# Reading a nanobody interface with a phage integrase

Target, a phage integrase sequence from Alphaproteobacteria: MPVSAPMPKPRMVKKTTKAPKAQPLMLSGALKRFVLDNPHASADTKKATQRAVDLFLQAFGDAPVSIIGGEKAGAFRDLLFSLPASLGKRKSSLTLEEEAQRAREEGLPTLSGKSVKNHMMRLSALWNQLHQREQITRNPWTGWNFENGQKTVRRSWTTKELALLASAS

Starting binder, a 119-residue nanobody: EVQLLESGGGEVQPGGSLRLSCAASGFTLSNYPMSWYRQAPGKQREWVSVIAYRDHTYYAESVKGRFTISRDNAKNTLYLQMSSLRAEDTAVYYCAKVEILRGDVSLYWGQGTLVTVKP

The site is largely helical. The binder's CDR2 surrounds target Phe60, next to framework Trp47, which rests on target Met26, Ala63, Pro64 and Ile67. CDR1 reaches target Thr95 and Glu98, while CDR3 lies along target Asp54, Leu57 and Gln58.

All structures and binding outcomes here are computed, and none is measured. Numbering runs sequentially along each chain, not by an antibody scheme. Changes are always in the binder, and each mutant is built from and compared with the running best, initially the starting binder.

## CDR3 and the neighbouring CDR1

Mutant 1 carries Ile100Tyr/Gly103Glu/Tyr108Asp. Ile100 lies against target Asp54, Leu57 and Gln58, the Gly103 backbone hydrogen-bonds to target Asp54, and Tyr108 has no lasting contact. Is predicted binding worse or better?

Result: Far worse. No reliable binding position emerges. A glutamate beside target Asp54 may be repelled, though no single change can be blamed.

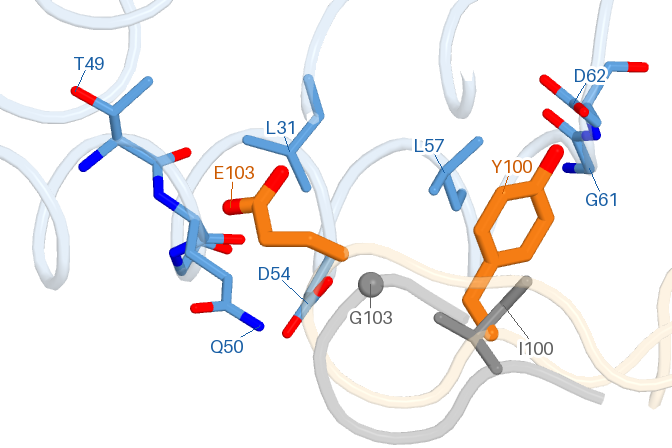
Ile100Tyr/Gly103Glu near target Gln50, Asp54 and Leu57, with old side chains gray, new ones orange and target residues blue. Only one of the repeated predictions is pictured each time, with dashes for its possible hydrogen bonds; only those that persist from model to model count as bonds in the text.

Pro33 sits against target Gln58, Phe60 and Gly61, Arg102 grazes target Gln50 and Asp54, and Val105 meets target Ser28 and Leu57. In mutant 2, is Pro33Leu/Arg102Leu/Val105Tyr predicted to improve binding, or is it a liability?

Result: It's a severe liability. The binder cannot be placed with confidence, perhaps because larger side chains at 33 and 105 crowd the surface.

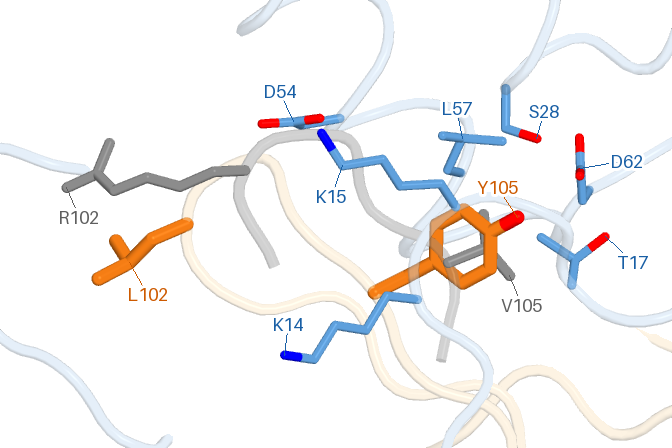
Val105Tyr/Arg102Leu with target Ser28, Asp54, Leu57 and Asp62.

Asn31 touches target Thr95 and hydrogen-bonds to target Glu98, Ile100 rests by target Leu57, and Asp104 skims target Lys32. Does Asn31Tyr/Ile100Phe/Asp104Glu make mutant 3 a weaker predicted binder?

Result: Yes, much weaker. The modelled complex is uncertain. The new rings may cost the hydrogen bond at 31 or fit poorly at 100.

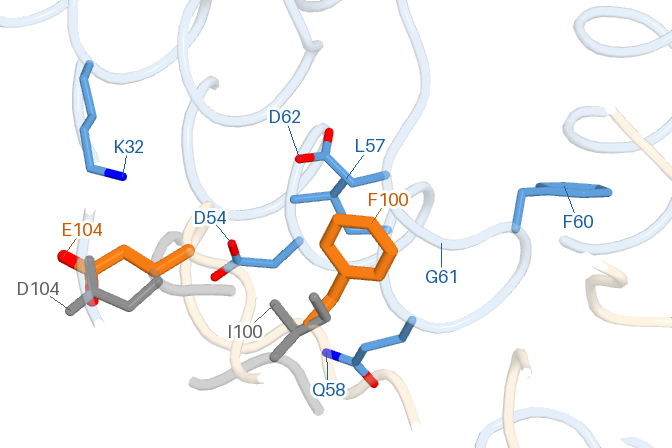
Ile100Phe/Asp104Glu with target Lys32, Asp54, Leu57 and Gln58.

## CDR2 and the surface around target Phe60

Binder Arg54 sits near the similarly charged target Arg104. Binder Arg102 only brushes target Gln50 and Asp54, as binder Asp104 does target Lys32. What does Arg54Trp/Arg102Lys/Asp104Tyr do to modelled binding in mutant 4?

Result: It weakens binding greatly. No dependable arrangement appears, so any relief of repulsion seems outweighed, possibly by the added bulk.

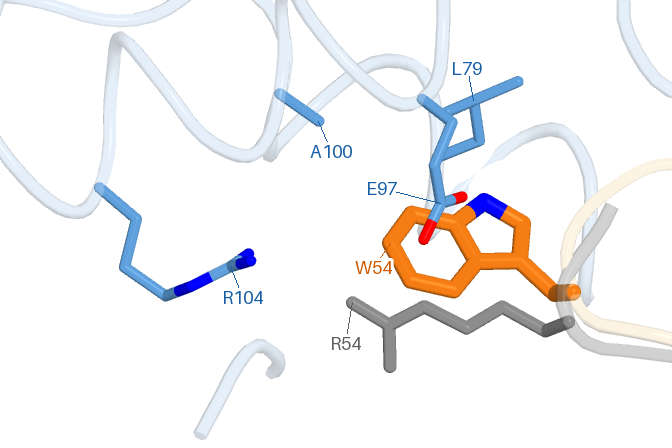
Arg54Trp with target Leu79, Glu97 and Arg104.

Pro33 and Ala52 both lie against target Phe60, and binder Arg54 faces target Arg104. What is the expected binding outcome of mutant 5, Pro33Tyr/Ala52Leu/Arg54Glu?

Result: Probably much diminished binding. The binder finds no convincing position. Glutamate should suit a nearby arginine, so crowding around target Phe60 is the more plausible cause.

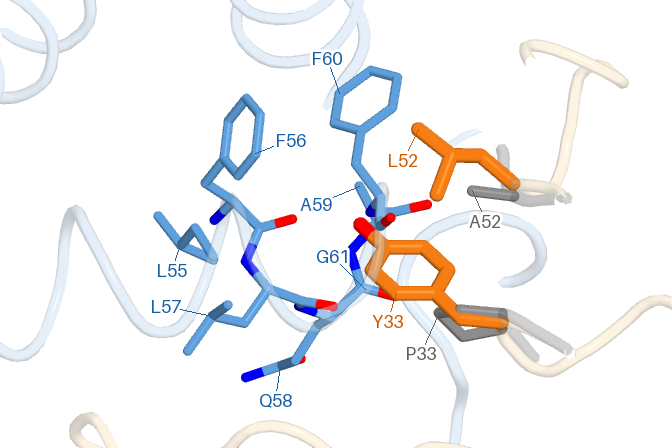
Pro33Tyr/Ala52Leu with target Gln58, Ala59, Phe60 and Gly61.

Val50 scarcely reaches target Phe60 and Asp62. Is predicted binding worse or better with mutant 6, Val50Ile?

Result: Better. Ile50 settles against target Gly61, Asp62 and Ala63, its extra carbon probably filling a small gap. This mutant becomes the running best.

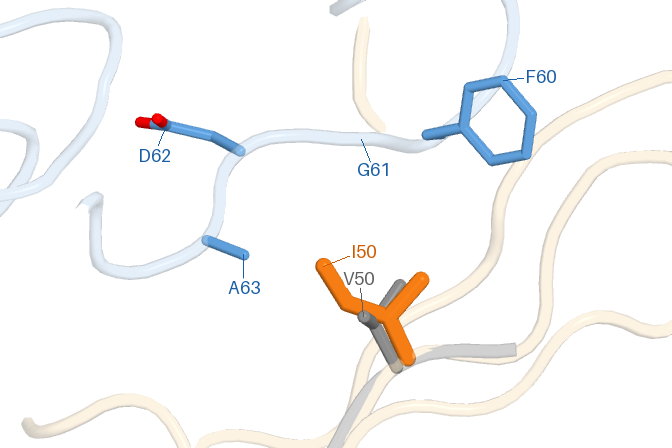
Val50Ile with target Phe60, Gly61, Asp62 and Ala63.

Ile50 now contacts target Gly61 through Ala63, Tyr58 lies on target Phe60, Ala63, Ile67 and Lys72, and Leu101 has no steady partner. In mutant 7, is Ile50Val/Tyr58Ala/Leu101Tyr expected to improve binding, or is it a liability?

Result: It improves binding. The binder shifts, Val50 returns to slight contact, Ala58 only grazes target Ile67 and Lys72, and Tyr101 finds no steady partner either. These contacts do not explain the gain. The new running best carries Ala58 and Tyr101, with valine back at 50.

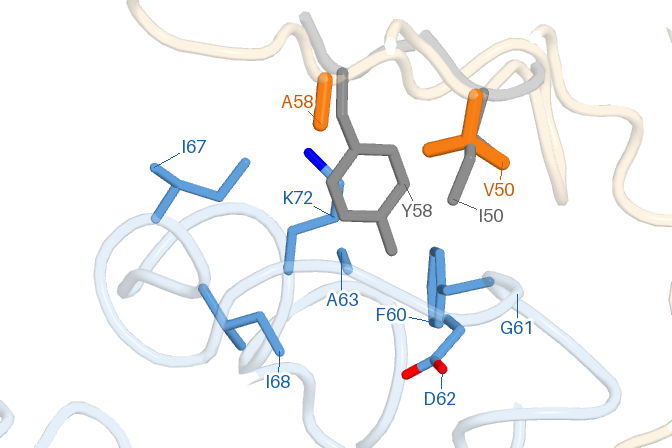
Tyr58Ala/Ile50Val with target Phe60, Ala63, Ile67 and Lys72.

His56 lies among target Phe60, Glu71, Lys72 and Ala75, the Thr57 backbone hydrogen-bonds to target Lys72, and Val98 skims target Leu57 and Gly61. Does His56Arg/Thr57Tyr/Val98Leu make mutant 8 a weaker predicted binder?

Result: Yes, far weaker. Its placement is unresolved. A long, positive arginine may be a poor neighbour for target Lys72, although the other changes could contribute.

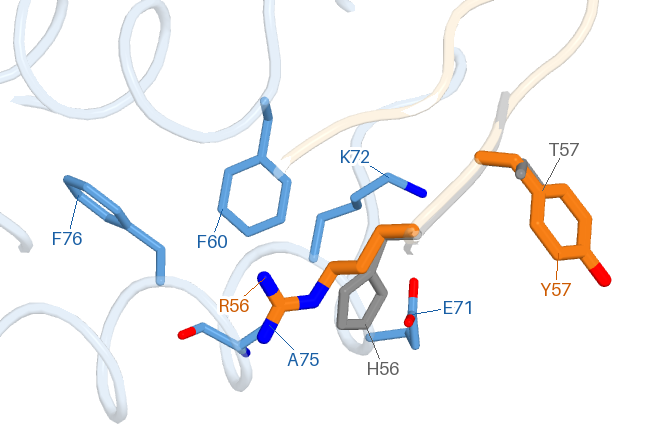
His56Arg/Thr57Tyr with target Phe60, Glu71, Lys72 and Ala75.

Pro33 still meets target Gln58, Phe60 and Gly61, and Thr57 bonds to target Lys72, while Gly103 now only brushes target Gln50 and Asp54. What does Pro33Leu/Thr57Gln/Gly103Asn do to computed binding in mutant 9?

Result: It weakens binding sharply. No trustworthy complex emerges. Pro33Leu is shared with mutant 2, which suggests, without proving, that the compact, rigid proline matters.

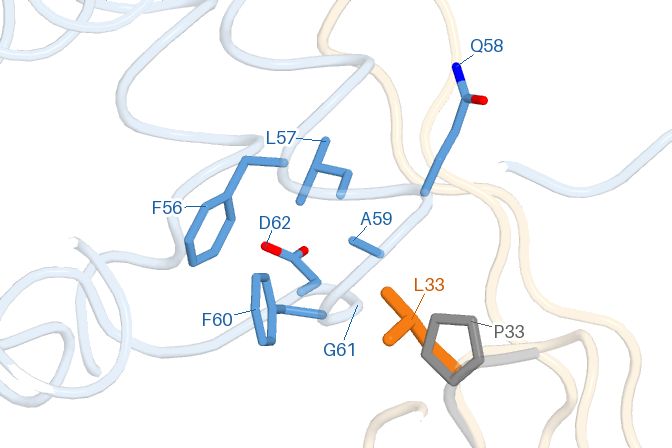
Pro33Leu with target Gln58, Phe60 and Gly61.

Val50 lightly touches target Phe60 and Asp62, Tyr59 grazes target Ile67, and the Arg102 backbone now hydrogen-bonds to target Gln50. What is the expected binding outcome of mutant 10, Val50Ile/Tyr59Leu/Arg102Gln?

Result: Probably greatly diminished binding. Leu59 and Gln102 keep their predecessors' contacts, but the binder moves, Ile50 rests only on target Gly61, and Pro33 loses target Gln58. Since Val50Ile helps in mutant 6, its companions or the altered background may be responsible.

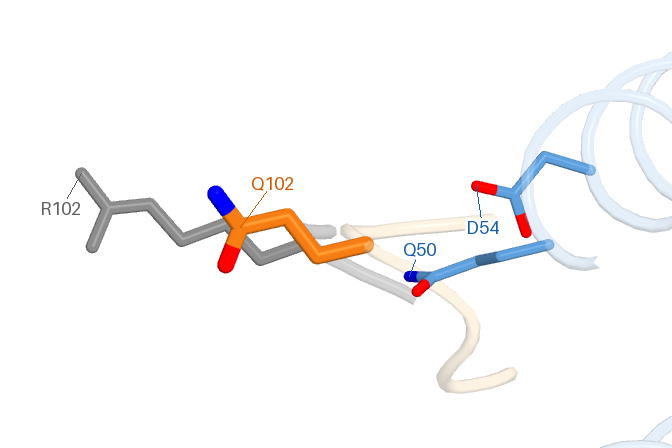
Arg102Gln with target Gln50 and Asp54.

## CDR1 and the flanks of the site

Asn31 lies against target Thr95 and Glu98, hydrogen-bonding to the latter. Is predicted binding worse or better with mutant 11, Asn31Asp?

Result: Far worse. Asp31 still touches target Thr95, but the hydrogen bond gives way to a negative charge beside target Glu98. The binder shifts, and His56 loses target Lys72. Because this lone change hardly alters size, repulsion is the likely reason.

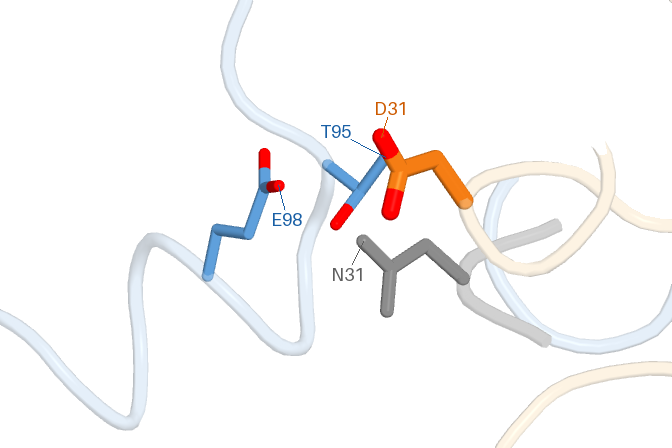
Asn31Asp with target Thr95 and Glu98.

Tyr53 shares a backbone hydrogen bond with target Ala59 and contacts target Ala59, Phe60, Leu79 and Glu97. Pro33 also meets target Phe60, and Ile100 lies along target Asp54, Leu57 and Gln58. In mutant 12, is Pro33Ile/Tyr53Val/Ile100Leu predicted to improve binding, or is it a liability?

Result: It's a major liability. The binder has no well-defined position. Valine probably cannot span the surface that tyrosine covers, and losing Pro33 may add to the cost.

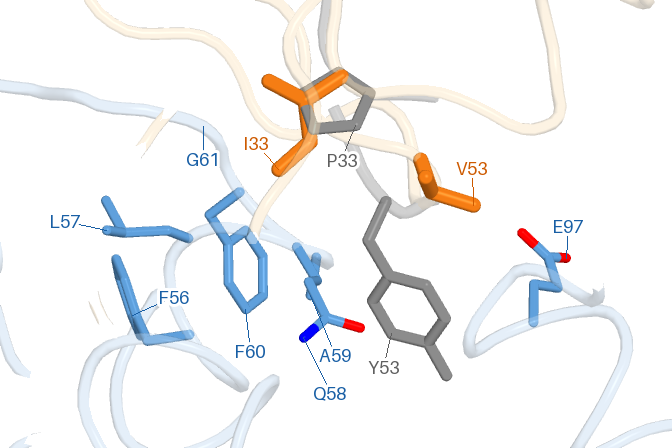
Tyr53Val/Pro33Ile with target Gln58, Ala59, Phe60 and Glu97.

Binder Arg54 remains near target Arg104, the Arg102 backbone bonds to target Gln50, and Gly103 skims target Gln50 and Asp54. Does Arg54Asn/Arg102Tyr/Gly103Ser make mutant 13 a weaker predicted binder?

Result: Yes, much weaker. The complex is too uncertain for contacts to explain why. Removing the like charge at 54 again fails to rescue a combination.

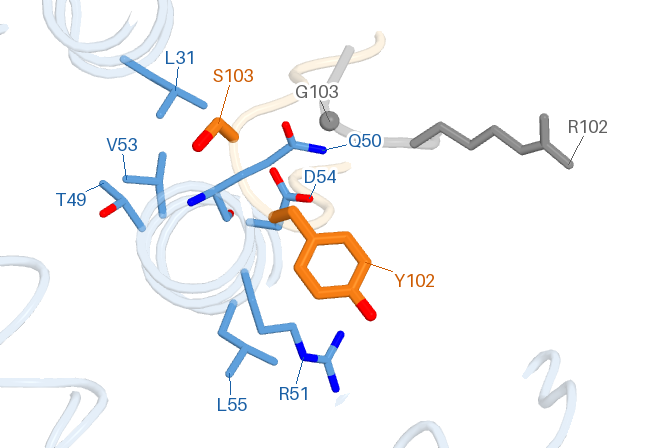
Arg102Tyr/Gly103Ser with target Gln50, Arg51 and Asp54.

Asn31 contacts target Thr95 and bonds to target Glu98. Ala58 scarcely reaches target Ile67 and Lys72, and Gly103 grazes target Gln50 and Asp54. What does Asn31Arg/Ala58Phe/Gly103Tyr do to modelled binding in mutant 14?

Result: It strengthens binding. Arg31 keeps target Thr95, forms a salt bridge with target Glu98 and hydrogen-bonds to the backbone of target Ser93. Phe58 covers target Phe60, Ala63, Ile67, Ile68 and Lys72, while Tyr103 lies on target Gln50 and Asp54.

As the binder shifts, Val105 gains target Asp62, but Tyr32, Pro33 and Ile100 lose target Thr95, Gln58 and Asp54, respectively. Charge pairing and burial of nonpolar surface plausibly both help, though their shares cannot be separated. All three changes enter the running best.

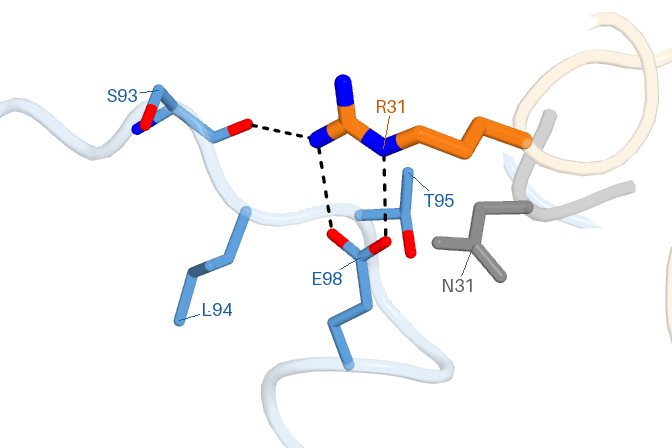
Asn31Arg with target Ser93, Leu94, Thr95 and Glu98.

Arg31 pairs with target Glu98 and bonds to target Ser93, Tyr53 spans target Ala59, Phe60, Leu79 and Glu97, and Leu107 has no lasting contact. What is the expected binding outcome of mutant 15, Arg31Asp/Tyr53Trp/Leu107His?

Result: Probably diminished binding. Asp31 sets a like charge beside target Glu98. Trp53 keeps most of tyrosine's contacts and hydrogen-bonds to target Glu97, while His107 has no steady partner.

The binder moves, so that Tyr32 and Pro33 regain their lost contacts and Trp47 bonds to the backbone of target Asp62. However, Phe58, Tyr103 and Val105 lose target Ile68, Asp54 and Asp62, respectively. Given mutant 11, repulsion at 31 is the likeliest cause.

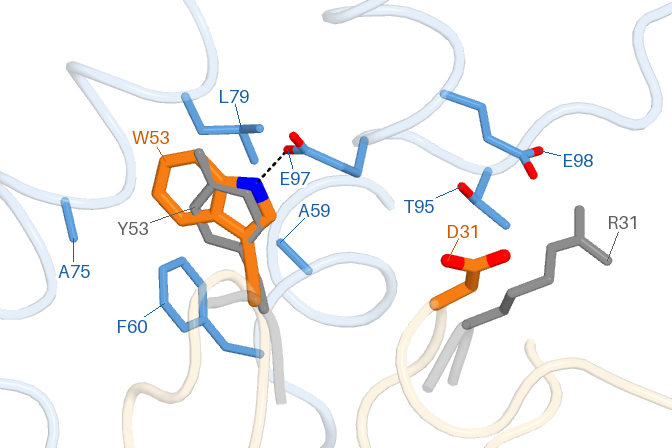
Tyr53Trp/Arg31Asp with target Phe60, Leu79, Glu97 and Glu98.

## The whole interface

Mutant 14 is the overall best and is predicted to bind far better than the start, from which it differs by Asn31Arg/Tyr58Phe/Leu101Tyr/Gly103Tyr.

Its sequence: EVQLLESGGGEVQPGGSLRLSCAASGFTLSRYPMSWYRQAPGKQREWVSVIAYRDHTFYAESVKGRFTISRDNAKNTLYLQMSSLRAEDTAVYYCAKVEIYRYDVSLYWGQGTLVTVKP

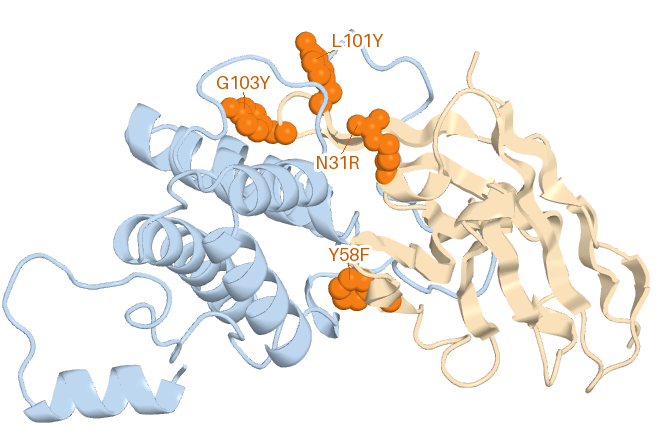
The final complex, with the target pale blue, the binder pale orange and side chains that differ from the start as orange spheres.

The predictions favor a binder that surrounds target Phe60 with compact Pro33 and Ala52 and the rings of Tyr53, His56 and Phe58, with Trp47 covering the adjacent nonpolar surface. Position 58 has some latitude, since alanine also appears in an improved mutant, and isoleucine at 50 helps in only one of its two settings. On one flank, the predictions favor arginine at 31, opposite target Glu98. On the other, they favor aliphatic Ile100 and Val105 against target Leu57, Tyr103 over target Gln50 and Asp54, and binder Asp104 in a salt bridge with target Lys32.

The clearest thing to avoid is a negative charge at binder position 31. The predictions also disfavor every combination that replaces binder Pro33, Arg54, Ile100 or Arg102, although none of those changes is tested alone.